The target is the bacterial methylated-DNA--protein-cysteine methyltransferase.

Target sequence: MIGRSIKLSIGDITVWKDDYGIAKITMESGHSSDDSLLLEAQRQLLEYDKGKLKYFELPLSLHGTNFQKKVWNELLNIPWGKTISYSEIANNIGHNKAYRAVGTAVGENPVPIIIPCHRVIRKDGKLGGFALGTLIKYKLLSIENDKYV

Starting binder sequence: NKEELKALIKETKYFFKLAIVRYKKAKKAIKNGADRKEDAALLKSFINAFKEDLKEYEEKLKKLQ

Every structure and binding outcome described here is computed, and none is measured.

## Lysine 25 to valine

Does the K25V mutant gain or lose affinity relative to the baseline, which is the starting design? Neither, by prediction. Lys25, in the binder's first helix, hydrogen-bonds to the backbone of the target's Val149. Valine cannot make that bond and finds no lasting partner, so the bond appears dispensable. The baseline keeps Lys25.

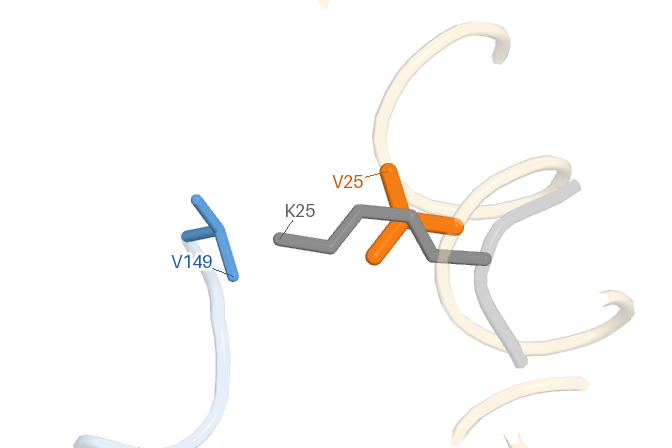
K25V near the target's Val149, with the old side chain gray, the new one orange and target residues blue. Each close-up shows one of several predicted models, with close polar atoms joined by dashes; some don't hold up in repeat predictions, and the text doesn't count them.

## Leucine 42 to valine

What does L42V mean for binding? Predicted binding is essentially unaltered. Leu42, in the binder's second helix, rests against the target's Ile121. The smaller valine keeps that contact and also meets target Tyr148, while binder Arg22 loses its hydrogen bond to target Ser142. Either hydrophobic side chain seems to serve, and Leu42 stays.

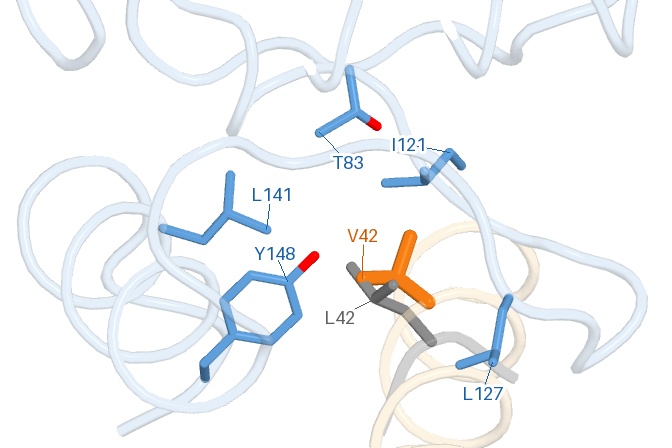
L42V with the target's Ile121, Leu127, Leu141 and Tyr148.

## Arginine 22 to asparagine

Is complex formation favored or disfavored by R22N? It is predicted to be favored, and this mutant becomes the baseline. From the first helix, Arg22 hydrogen-bonds to the target's Tyr138, Ser142 and Tyr148 backbone, and lies against Tyr148 and Val149. Asparagine keeps the Tyr138 and Tyr148 interactions but lets go of the others.

Nearby, binder Leu18 now reaches target Val149, and binder Leu42 reaches Tyr148. A short, neutral amide may supply the useful bonds while letting hydrophobic neighbors settle in. The gain comes even though binder Arg36 loses its bond to the backbone of target Lys147 and sits near that residue's like charge.

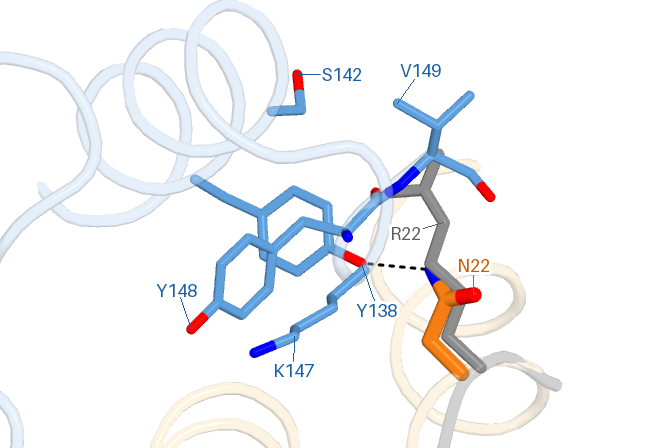
R22N with the target's Tyr138, Ser142, Lys147, Tyr148 and Val149.

## Serine 45 to aspartate

Can S45D be regarded as beneficial for engaging the target? No, it is predicted to be inconsequential. Ser45, in the second helix, hydrogen-bonds to the backbone of the target's Gly125 and Lys126 and touches Lys126 and Leu127. Aspartate touches the same pair but bonds to the Leu127 backbone instead. This looks like an even trade, and the baseline retains serine.

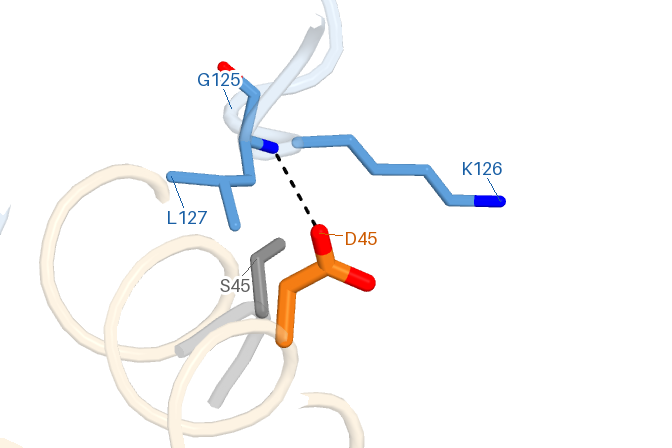
S45D beside the target's Gly125, Lys126 and Leu127.

## Leucine 42 to phenylalanine

Is the L42F mutant likely to gain or lose affinity? Likely neither, as computed affinity holds. Binder Leu42 now contacts the target's Ile121 and Tyr148, and a phenylalanine ring extends that reach to Leu127 and Leu141. Among other shifts, binder Phe46 gains target Tyr148 and binder Leu43 loses target Tyr138. The patch accepts a larger hydrophobic group without evidently rewarding it, so leucine remains.

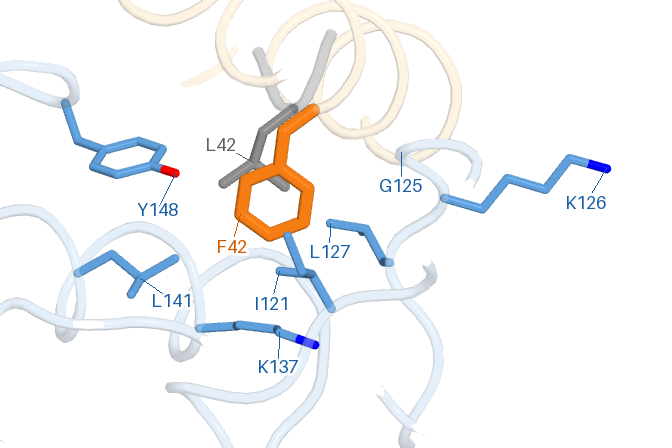
L42F among the target's Ile121, Leu127, Leu141 and Tyr148.

## Glutamate 11 to aspartate

Does the E11D mutant gain or lose affinity against the baseline? The prediction shows neither gain nor loss. Glu11, in the first helix, leans on the target's Leu135 and Lys139 and forms a salt bridge with that lysine. Aspartate lies less fully against Lys139 but preserves the bridge and the Leu135 contact. Either acid apparently has enough reach, and Glu11 is kept.

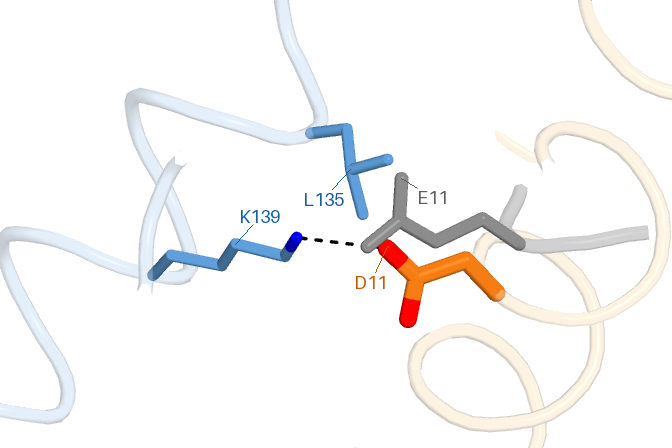
E11D with the target's Leu135 and Lys139.

## Phenylalanine 15 to tryptophan

What is the consequence of F15W for binding? Modelled binding is much the same. Phe15, a turn along from binder Glu11, covers Leu135, Tyr138 and Lys139 on a target helix. Tryptophan covers the same residues, so its larger ring seems to find room but no new partner. The mutation is not carried forward.

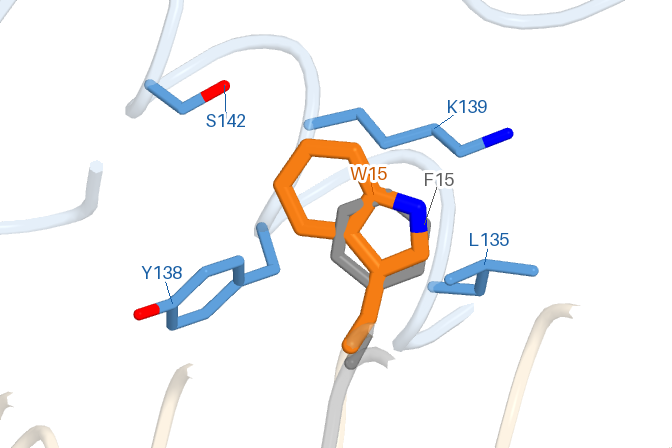
F15W against the target's Leu135, Tyr138 and Lys139.

## Leucine 43 to phenylalanine

Does L43F favor or disfavor formation of the complex? It favors it in the predictions, and the baseline now carries both R22N and L43F. Leu43, in the second helix, contacts the target's Tyr138 and Tyr148. Phenylalanine keeps both and adds Lys147. A broad, flat ring plausibly suits a site lined by tyrosines and the hydrocarbon stem of a lysine.

Binder Asn22 also gains a hydrogen bond to the Lys147 backbone, binder Ala49 meets target Leu127, and binder Arg36 no longer sits close to the charge of Lys147. In exchange, binder Ala19 loses touch with Tyr138, and Asn22 stops lying against Tyr148. The benefit may come from this whole adjustment as well as from the ring.

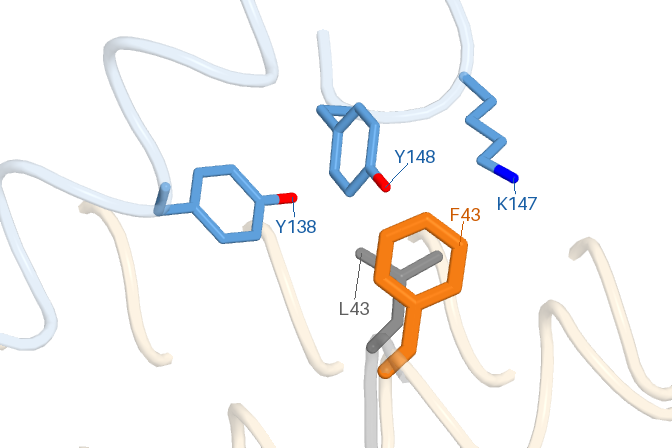
L43F with the target's Tyr138, Lys147 and Tyr148.

## Isoleucine 30 to valine

Is I30V beneficial for target engagement? No, its computed effect is negligible. Position 30 lies in the first helix, and neither isoleucine nor valine makes lasting contact with the target. Trimming a methyl group there leaves the interface as it is, and Ile30 stays.

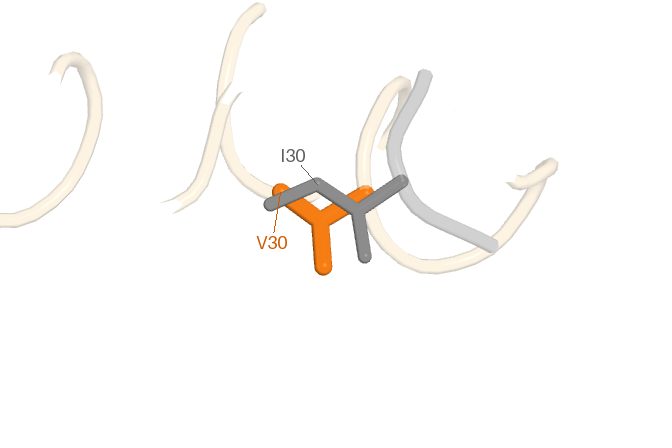
I30V, with no target residue close enough to be drawn.

## Alanine 49 to glutamate

Should the A49E mutant be expected to gain or lose affinity? It is expected to lose affinity and is set aside. Ala49, in the second helix, sits against the target's Leu127 and Thr134. Glutamate touches both too, but brings bulk and a charge with no salt-bridge partner. Binder Asn22 loses its bond to the target's Lys147 backbone, and binder Phe46 loses target Lys137. The larger, charged group may unsettle the fit beyond its own site.

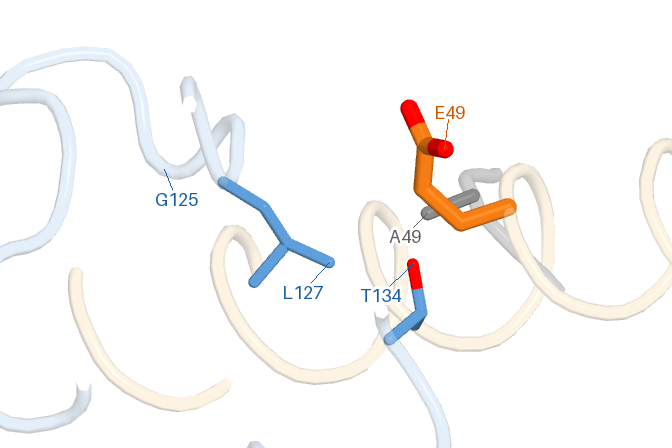
A49E near the target's Gly125, Leu127 and Thr134.

## Lysine 13 to glutamate

Relative to the baseline, does the K13E mutant gain or lose affinity? Neither is predicted. The mutation reverses a charge on the first helix, but neither side chain engages the target, which probably explains the indifference. The baseline keeps Lys13.

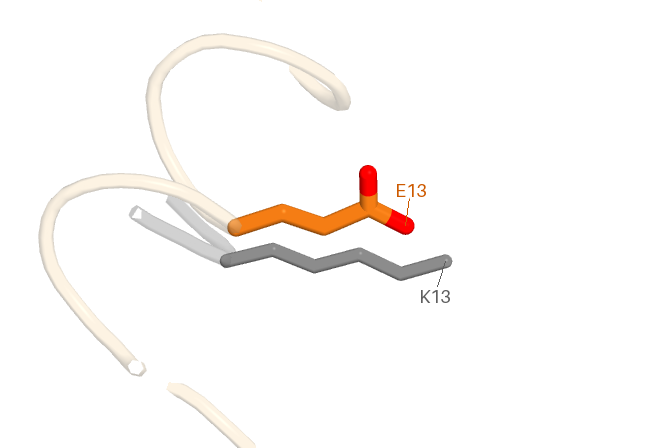
K13E, with no target residue within drawing range.

## Alanine 41 to isoleucine

How does A41I affect binding? It leaves predicted binding about where it is. Ala41, in the second helix, has no regular partner on the target. Isoleucine just grazes the target's Lys123, Asp124 and Gly125, a polar stretch that probably offers a hydrophobic side chain little to grip. Alanine is retained.

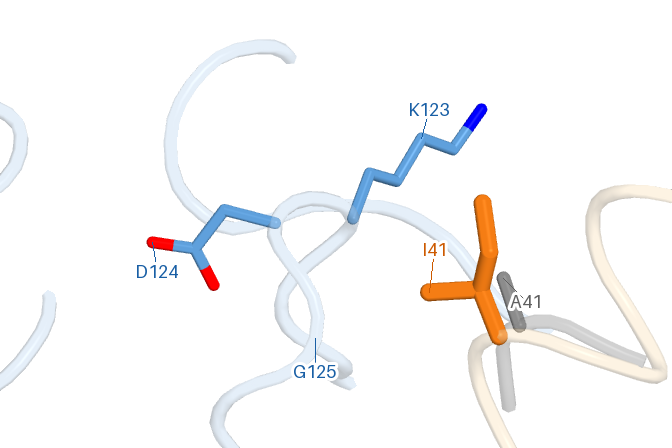
A41I beside the target's Lys123, Asp124 and Gly125.

## Lysine 2 to isoleucine

Is complex formation helped or hindered by K2I? Neither, as modelled formation is unaffected. Lys2 sits at the start of the first helix, clear of the target, and isoleucine stays clear too. The added hydrophobic surface has no target partner, and the mutation is not adopted.

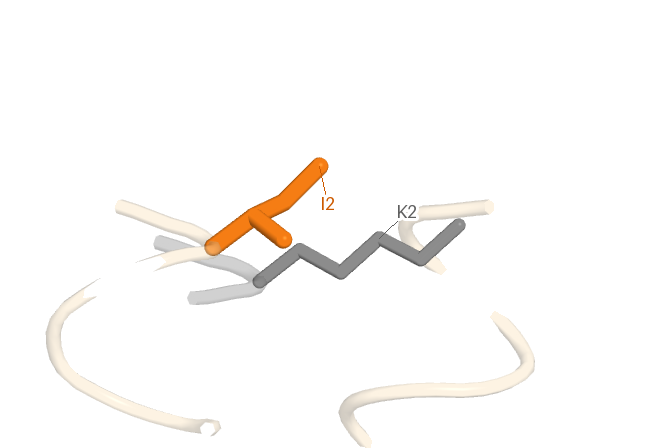
K2I, with no target residue near enough to show.

## Phenylalanine 50 to lysine

Can F50K be considered beneficial for engaging the target? No, it is predicted to be strongly detrimental, and Phe50 stays. From the second helix, this ring lies across the target's Thr134, Leu135 and Tyr138. With lysine, the complex cannot be modelled reliably, so its new contacts are unknown. A flexible, charged side chain is presumably a poor substitute for a ring on this largely nonpolar surface.

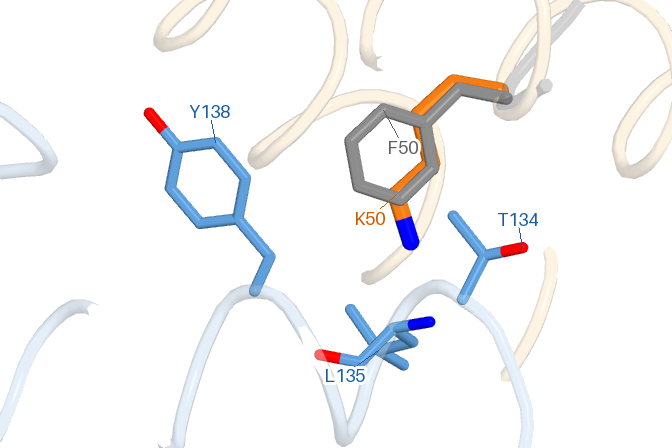
F50K laid onto the baseline's pose, with the target's Thr134, Leu135 and Tyr138.

## Phenylalanine 50 to threonine

Is the F50T mutant likely to gain or lose affinity? It is likely to lose a great deal, by prediction, and the baseline stands. Threonine holds none of the ring's contacts with the target's Thr134, Leu135 and Tyr138. Binder Ala49 also loses target Leu127, though binder Ala19 regains Tyr138. Since threonine is uncharged, the losses with both substitutes point to the missing ring as their common cause.

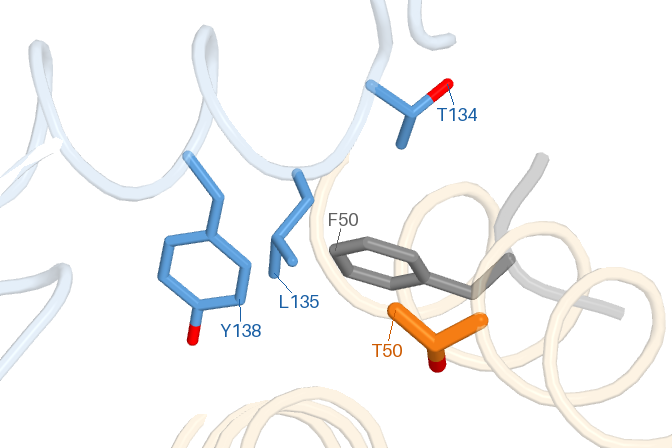
F50T facing the target's Thr134, Leu135 and Tyr138.

## Serine 45 to aspartate, with Phe43

Does S45D gain or lose affinity now that the baseline includes L43F? Once more, neither is predicted. Binder Ser45 bonds to the target's Gly125 backbone and touches Leu127, whereas aspartate bonds to the Leu127 backbone and touches Lys126. Binder Phe46 slips from target Lys137, and binder Ala49 from Leu127. The loop seems to accept either small polar residue, and serine remains.

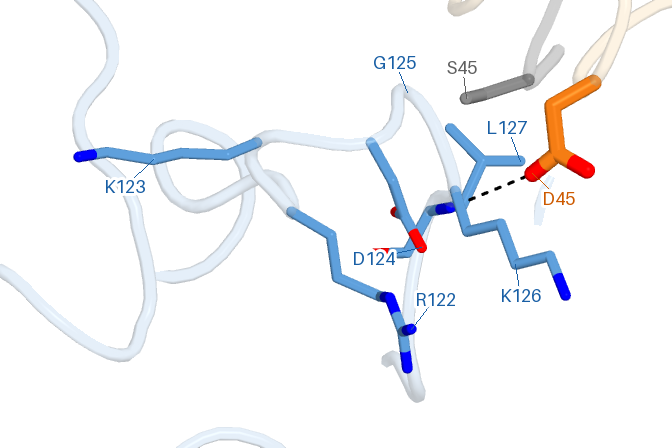
S45D along the target's Lys123, Gly125, Lys126 and Leu127.

## Glutamate 11 to arginine

What does E11R do to binding? Predicted binding is reduced, so Glu11 is kept. Arginine gives up the glutamate's salt bridge and close contact with the target's Lys139, and only brushes Leu135. Given that aspartate is tolerated, charge seems to matter more here than exact length, as suits a position facing a lysine.

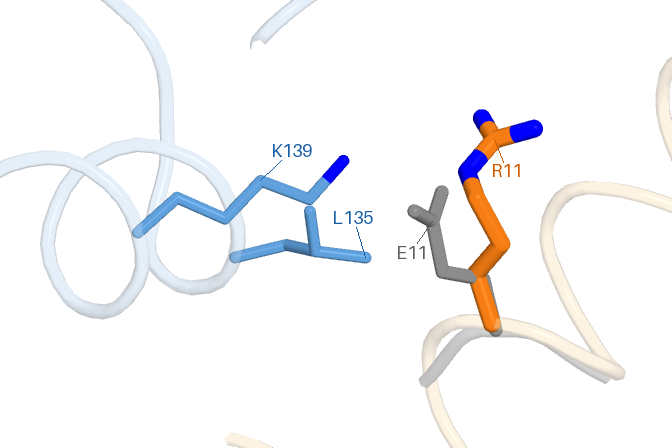
E11R opposite the target's Leu135 and Lys139.

## Phenylalanine 15 to alanine

Is the complex favored or disfavored by F15A? Neither, according to the prediction, and the baseline is unchanged. Where the binder's ring covers target Leu135, Tyr138 and Lys139, alanine only skims the first two. Binder Glu11 loses Leu135, and binder Asn22 loses its bonds to the target backbone.

In return, Asn22 rests against target Tyr148, and binder Ala19 meets Tyr138 and forms a backbone hydrogen bond with it. This may compensate, but the contacts do not fully explain why so much can be lost at no clear cost.

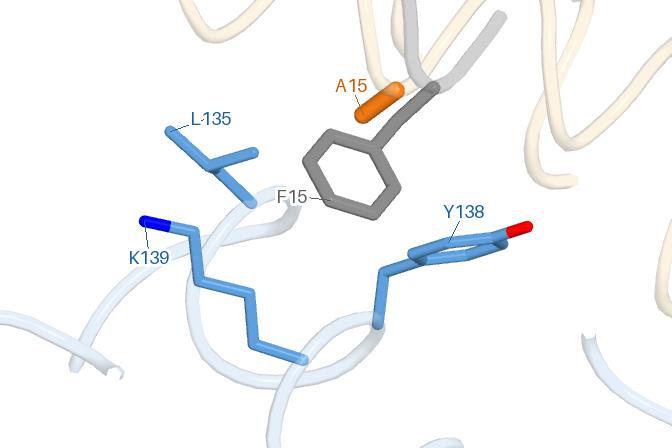
F15A with the target's Leu135, Tyr138 and Lys139.

## What the predictions favor

The best design overall carries R22N and L43F. It is predicted to bind far better than the starting design, with a confidently modelled interface.

Final binder sequence: NKEELKALIKETKYFFKLAIVNYKKAKKAIKNGADRKEDAALFKSFINAFKEDLKEYEEKLKKLQ

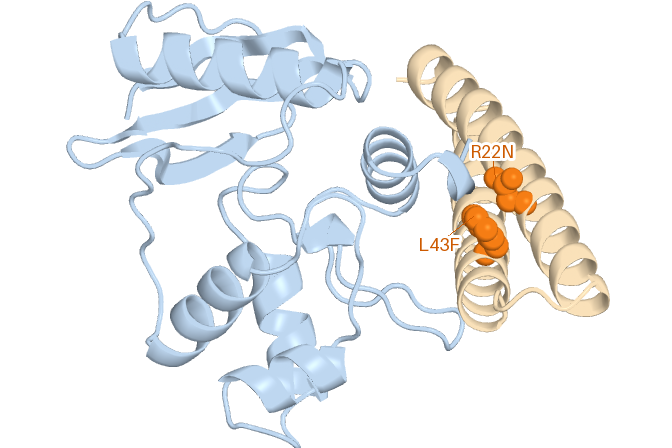
The whole final complex, with the target pale blue, the binder pale orange and side chains that differ from the start as orange spheres.

The predictions favor aromatic rings on the binder's second helix, set around the target's Tyr138. Phe50 covers target Thr134, Leu135 and Tyr138 and tolerates neither substitute tried. Phe43 is preferred over leucine beside target Lys147 and Tyr148. Between them, Phe46 spans target Leu127, Thr134, Lys137, Tyr138 and Leu141, though no mutation tests it.

On the first helix, they favor a compact amide at position 22, bonding to target Tyr138 and the backbone of Lys147 and Tyr148, and an acid at position 11, facing target Lys139. Binder Glu38 and Asp39 form further salt bridges, with target Lys123 and Lys147 respectively, but their worth is untested.

Other positions allow more freedom. Binder position 42 takes valine, leucine or phenylalanine, position 45 takes serine or aspartate, and position 15 accepts side chains from alanine to tryptophan. The mutations tried at the binder's edge or away from the interface bring no predicted gain. The changes to avoid are a positive charge at position 11, a bulky acid in place of Ala49 and, above all, removal of the ring at position 50.